# Designing a nanobody against a PTS EIIA type-4 domain

The target, a PTS EIIA type-4 domain-containing protein from Bacillota, presents a largely helical site where methionine, leucine and isoleucine lie beside acidic and hydroxyl-bearing side chains. A binder must cover the greasy surface without stranding the polar groups around it. All structures and outcomes here come from a structural model and are plausible but untested predictions.

Target sequence: MKYVVMVSHGEFAPGLHSAVKMMTGDRDDVLSTSLKADMSADEFAANFKELVKDLKAGEDQVILLADILSGSPFTNALSVLDEKGMLEDSLVIAGMNMPLAITAVLMKDNFDDLSVLKDTLLSEGKAGLTEFVVANNDDEDDL

Starting nanobody: EVQLVESGGGVVQPGGSLRLSCVASRITVSEKYMAWYRQTPGNQRDWLATIIRSGLTAYADSVKGRFTVSRDNAKNTVYLQMNSLRPEDTALYYCRDIFGPYWGQGTLVTVSS

Numbering runs sequentially along each chain, not by an antibody scheme. Changes are always in the binder, and each variant is built on and compared with the running best, initially the starting nanobody.

## 1. Leu56Tyr and Phe99Arg

With Leu56Tyr in CDR2 and Phe99Arg in CDR3, the variant is predicted to bind much more weakly. Leu56 originally rests against target Phe111 and Thr120, and the binder's Phe99 against target Met98 and Ile102. The variant cannot be placed reliably, so its contacts are unknown. A charge may suit the nonpolar CDR3 patch poorly, though the bulkier tyrosine could also be responsible.

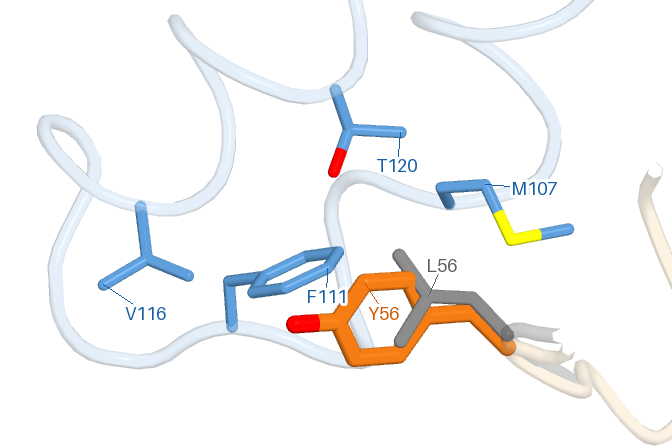
Leu56Tyr near target Met107, Phe111 and Thr120, with the old side chain gray, the new one orange and target residues blue. Dashes in these pictures mark polar contacts in a single prediction; the description keeps to bonds found in a majority of the models.

## 2. Ile98Glu and Phe99Gly

Ile98Glu and Phe99Gly, neighbors in CDR3, give far lower predicted affinity. The binder's Ile98 grazes target Met23 and Leu106 in the running best, and no dependable binding geometry emerges for the variant. Adding a carboxylate while removing the adjacent ring probably leaves little to cover this hydrophobic surface.

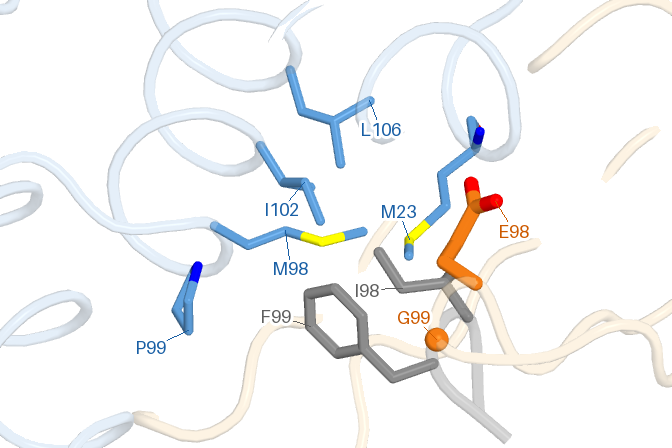
Ile98Glu and Phe99Gly beside target Met23, Met98, Pro99, Ile102 and Leu106.

## 3. Arg53Lys and Tyr59Phe

The CDR2 pair Arg53Lys and Tyr59Phe is expected to hurt. Arg53 forms a salt bridge with target Glu124, while Tyr59 has no consistent contact. Lysine keeps the charge but loses the flat guanidinium group and some hydrogen-bonding capacity. That may matter, but the variant's position is uncertain and the lost tyrosine hydroxyl cannot be ruled out.

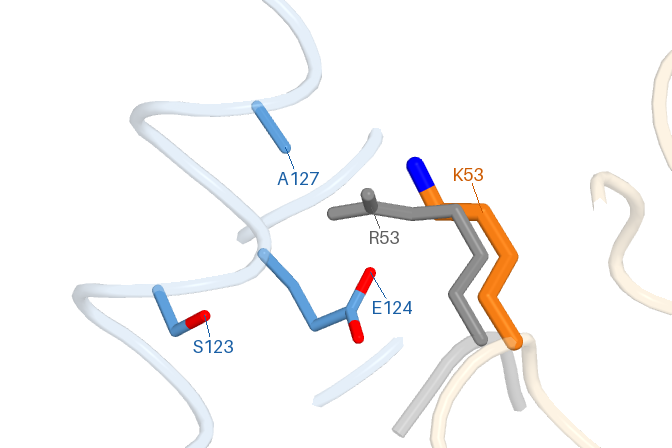
Arg53Lys near target Ser123, Glu124 and Ala127.

## 4. Tyr33Phe and Pro101Ala

Tyr33Phe in CDR1 and Pro101Ala in CDR3 leave predicted affinity about the same. Tyr33 hydrogen-bonds to target Thr103 and Glu124, whereas phenylalanine simply lies against those residues and Ile102. Binder Phe99 also gains contact with target Pro99, and position 101 stays clear of the target. The hydroxyl appears dispensable, perhaps because extra packing offsets its loss.

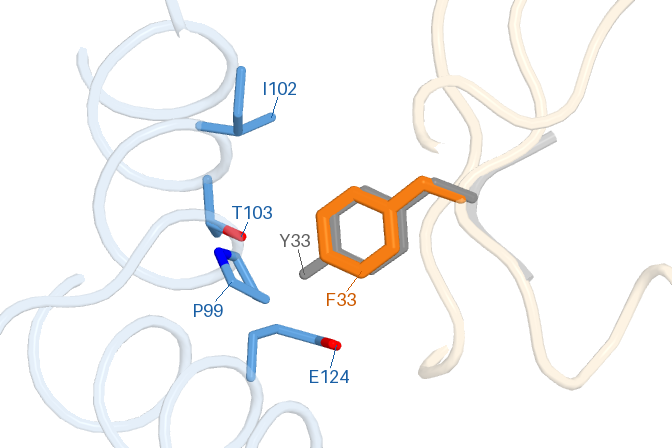
Tyr33Phe among target Pro99, Ile102, Thr103 and Glu124.

## 5. Thr50Ile and Thr57Met

Combining Thr50Ile and Thr57Met in CDR2 makes no clear difference to predicted binding. Thr50 sits against target Leu106, but isoleucine only skims Leu106 and Met107. Position 57 remains peripheral, brushing target Met107 and losing a faint touch on Asn110. Elsewhere, binder Ala58 meets target Asn110 and Lys64 hydrogen-bonds to the backbone of target Asp109. The added hydrophobic groups seem to find little surface to bury.

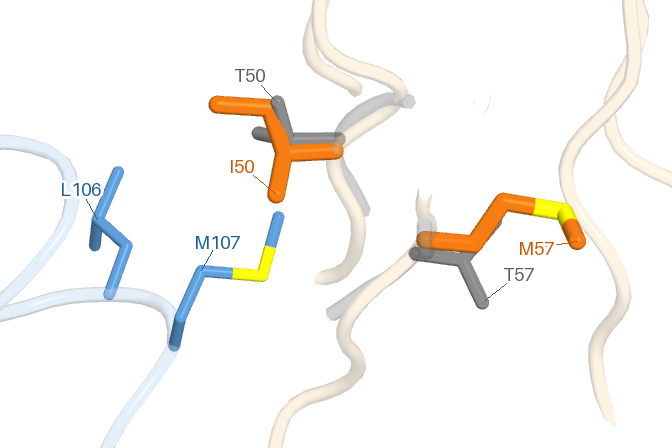
Thr50Ile and Thr57Met beside target Leu106 and Met107.

## 6. Glu31Met and Ile52Val

When Glu31Met in CDR1 joins Ile52Val in CDR2, predicted affinity is lower. Glu31 has no lasting contact, whereas Ile52 leans on target Met107 and Glu124. The model finds no convincing placement for the variant. Shortening residue 52 may leave a gap, although the CDR1 change could contribute.

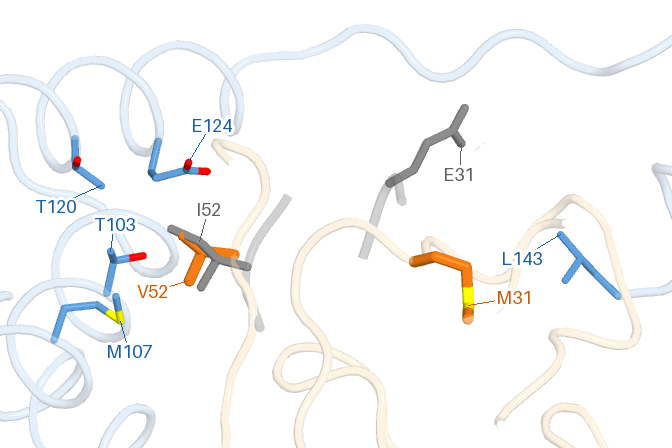
Glu31Met and Ile52Val with target Thr103, Met107, Thr120, Glu124 and Leu143.

## 7. Glu31Val and Leu56Phe

Glu31Val in CDR1 with Leu56Phe in CDR2 is expected to hurt badly, and the complex is again unresolved. Both aromatic replacements for Leu56 have now fared poorly, suggesting limited room beside target Phe111 and Thr120. However, both replacements for Glu31 have also accompanied losses, so the cause stays ambiguous.

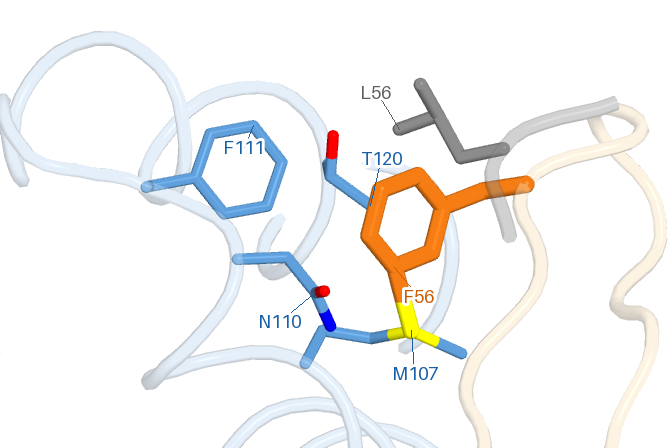
Leu56Phe near target Met107, Asn110, Phe111 and Thr120.

## 8. Thr50Ile and Ser54Met

A variant carrying Thr50Ile and Ser54Met in CDR2 is predicted to bind about as tightly as the running best. Isoleucine keeps the contact with target Leu106. Methionine reaches target Thr120 and Glu124, where serine only brushed Glu124, and binder Arg53 settles against Glu124 and Ala127. The extra contact brings no evident gain, possibly because methionine offers these polar groups no good hydrogen-bond partner.

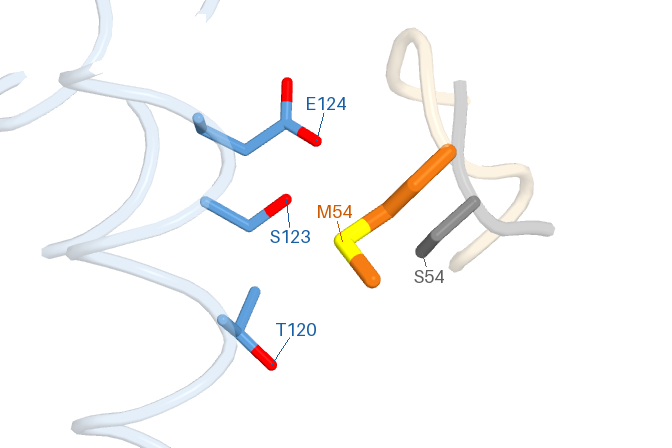
Ser54Met beside target Thr120, Ser123 and Glu124.

## 9. Arg26Asn and Thr50Tyr

Predicted affinity falls with Arg26Asn in CDR1 and Thr50Tyr in CDR2. Arg26 has no regular target contact in the running best, and the variant yields no trustworthy arrangement. Since isoleucine is tolerated at position 50, tyrosine may simply be too large beside target Leu106, though the lost arginine could matter too.

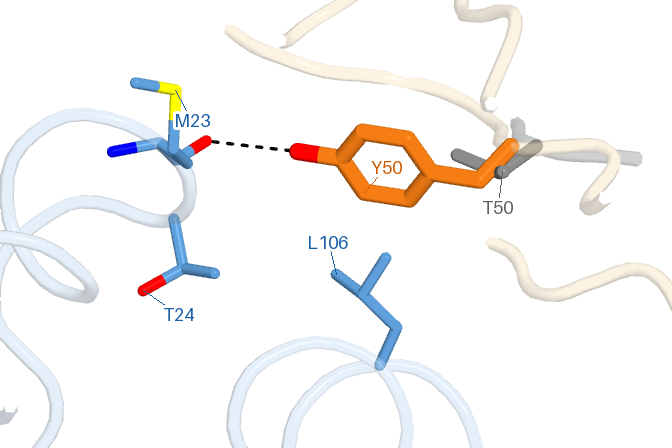
Thr50Tyr near target Met23, Thr24 and Leu106.

## 10. Tyr33Met and Phe99Ile

With Tyr33Met in CDR1 and Phe99Ile in CDR3, the variant is predicted to bind more tightly. Met33 gives up the tyrosine's hydrogen bonds and lies against target Pro99 and Glu124. Binder Ile99 contacts target Pro99 in place of Met98 and Ile102, while Arg53 gains hydrogen bonds to target Ser123, including its backbone. Smaller, still nonpolar side chains may let the loops seat better, though neither change is isolated. Both carry forward into the new running best.

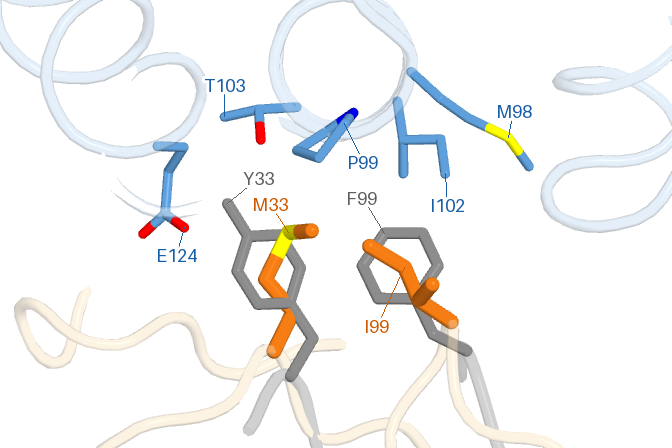
Tyr33Met and Phe99Ile with target Met98, Pro99, Ile102, Thr103 and Glu124.

## 11. Arg96Lys and Ile98Lys

Arg96Lys and Ile98Lys in CDR3 lower predicted affinity sharply. Position 96 loses its light touch on target Met23. Lys98 leaves target Ile102, which isoleucine covered, to lie along Leu106 and hydrogen-bond to the Met23 backbone. The binder shifts, losing Met33's contacts and the hydrogen bond from framework Tyr37 to that same backbone. As with glutamate earlier, charge at position 98 seems ill suited to its greasy surroundings.

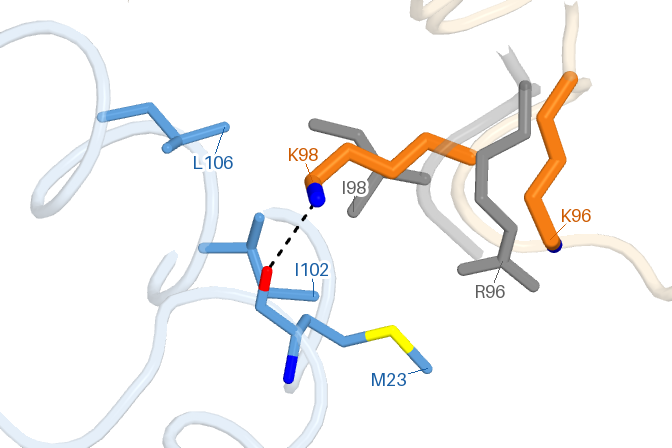
Arg96Lys and Ile98Lys near target Met23, Ile102 and Leu106.

## 12. Met33Phe and Thr57Pro

Met33Phe in CDR1 plus Thr57Pro in CDR2 is predicted to bind more weakly. The ring contacts target Ile102 and Thr103 rather than Pro99 and Glu124. Proline, which has no amide hydrogen and constrains the loop, loses Thr57's backbone hydrogen bond to target Asn110. Binder Ile52 gains contact with Glu124, but Arg53 lets go of target Ser123 and Ile99 of target Pro99. Either change could be disturbing the fit.

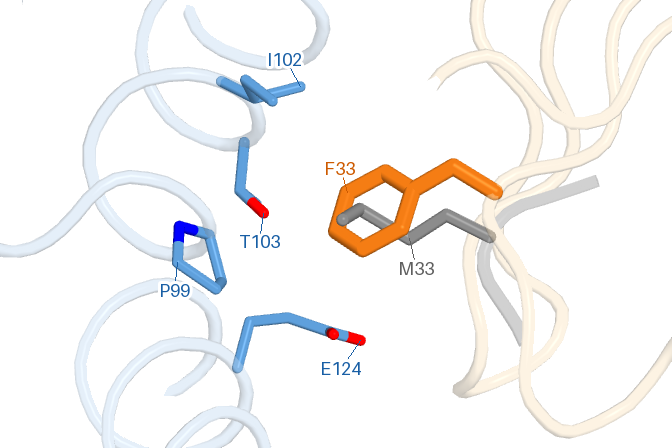
Met33Phe among target Pro99, Ile102, Thr103 and Glu124.

## 13. Arg96Phe

On its own, Arg96Phe in CDR3 is expected to help. Arginine only grazes target Met23, whereas phenylalanine rests firmly against it. An aromatic face is a good partner for methionine, and it also removes a charge from a nonpolar patch. Although binder Met33 loses contact with target Pro99, this variant becomes the running best.

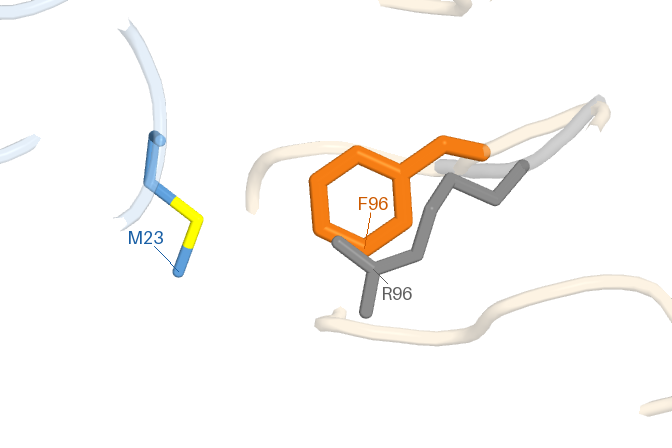
Arg96Phe beside target Met23.

## 14. Met33Phe and Ala58Leu

Pairing Met33Phe in CDR1 with Ala58Leu in CDR2 gives much lower predicted affinity. In the running best, Met33 touches target Glu124 and Ala58 fits against Met107 and Asn110. The variant has no credible placement. Leucine may crowd a space suited to a methyl group, but phenylalanine at 33, though tolerated in variant 4, remains a suspect in this changed setting.

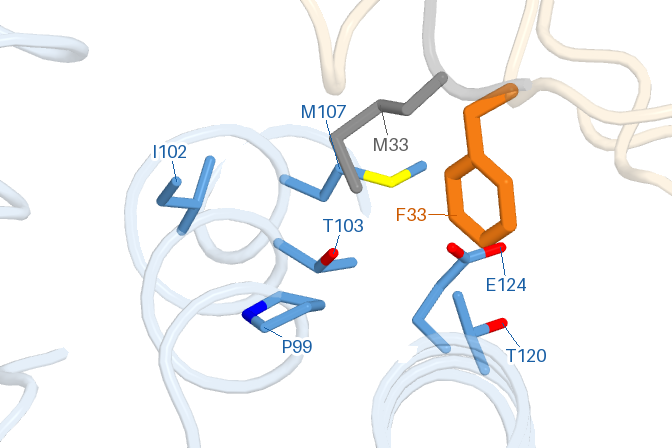
Met33Phe with target Pro99, Ile102, Thr103, Met107, Thr120 and Glu124.

## 15. Leu56Ile and Ile98Phe

Leu56Ile in CDR2 and Ile98Phe in CDR3 are together expected to hurt. Ile56 keeps target Phe111 and adds Met107, while Phe98 keeps target Met23 and Ile102 and adds Leu106. These broader contacts do not explain the loss.

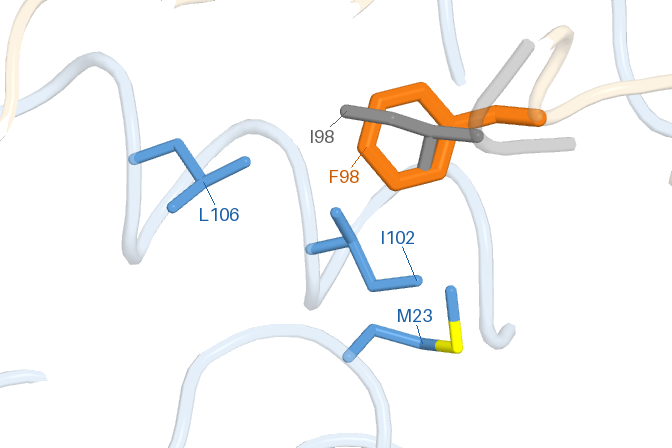
Ile98Phe near target Met23, Ile102 and Leu106.

## 16. Ile52Phe and Ser54Asp

With Ile52Phe and Ser54Asp in CDR2, the variant is predicted to bind much more tightly. Where isoleucine met only target Met107, phenylalanine spans Thr103, Met107, Thr120 and Glu124. Ser54 had no persistent contact, but aspartate sits against target Thr120 and hydrogen-bonds to it. Binder Arg53 trades its salt bridge with Glu124 for packing, Leu56 reaches target Met107, and the Tyr59 backbone hydrogen-bonds to target Asn110. A ring filling the space beside a matched polar contact plausibly explains the gain, though their shares are unknown. Both changes are kept.

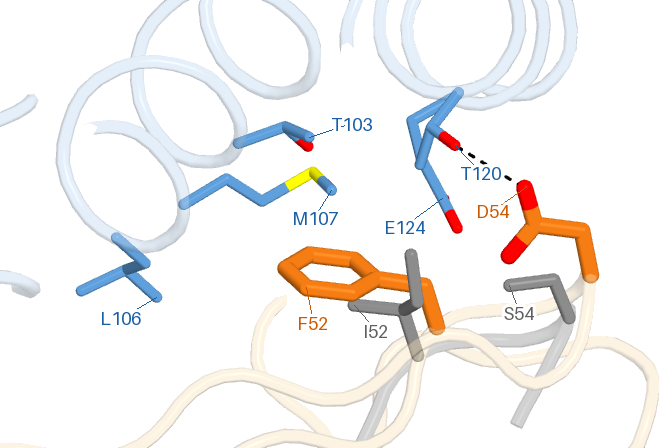
Ile52Phe and Ser54Asp with target Thr103, Leu106, Met107, Thr120 and Glu124.

## What this target wants from a binder

Variant 16 is the best overall, carrying Tyr33Met, Ile52Phe, Ser54Asp, Arg96Phe and Phe99Ile. Its interface is modelled with confidence, and its predicted affinity is far higher than that of the starting nanobody.

Final nanobody: EVQLVESGGGVVQPGGSLRLSCVASRITVSEKMMAWYRQTPGNQRDWLATIFRDGLTAYADSVKGRFTVSRDNAKNTVYLQMNSLRPEDTALYYCFDIIGPYWGQGTLVTVSS

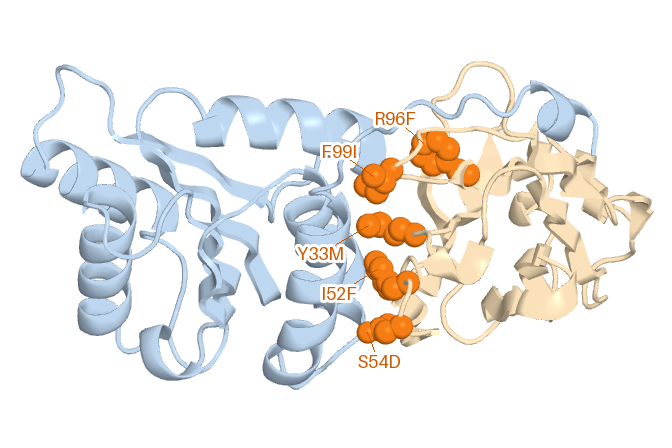
The final complex, with the target pale blue, the binder pale orange and side chains that differ from the start as orange spheres.

The predictions favor nonpolar coverage from CDR3: an aromatic at 96 against target Met23, isoleucine at 98 against Met23 and Ile102, and isoleucine at 99 against target Pro99. Only the benefit of Phe96 is shown in isolation. Framework Trp47 covers target Leu106, Tyr37 and Lys64 bond to the target backbone at Met23 and Asp109, and a flexible methionine at 33 lies against target Glu124.

In CDR2, they favor a ring at 52 across target Thr103, Met107, Thr120 and Glu124. Beside it belong polar partners: arginine at 53 for target Ser123 and aspartate at 54 for target Thr120. Leucine at 56 and alanine at 58 suit the surface around target Met107 and Asn110.

The features to avoid, all inferred from paired changes, are charge at 98 or 99, rings at 50, 56 or 98, a shorter side chain at 52, proline at 57 and bulk at 58. Extra hydrophobic contact does not by itself ensure higher predicted affinity.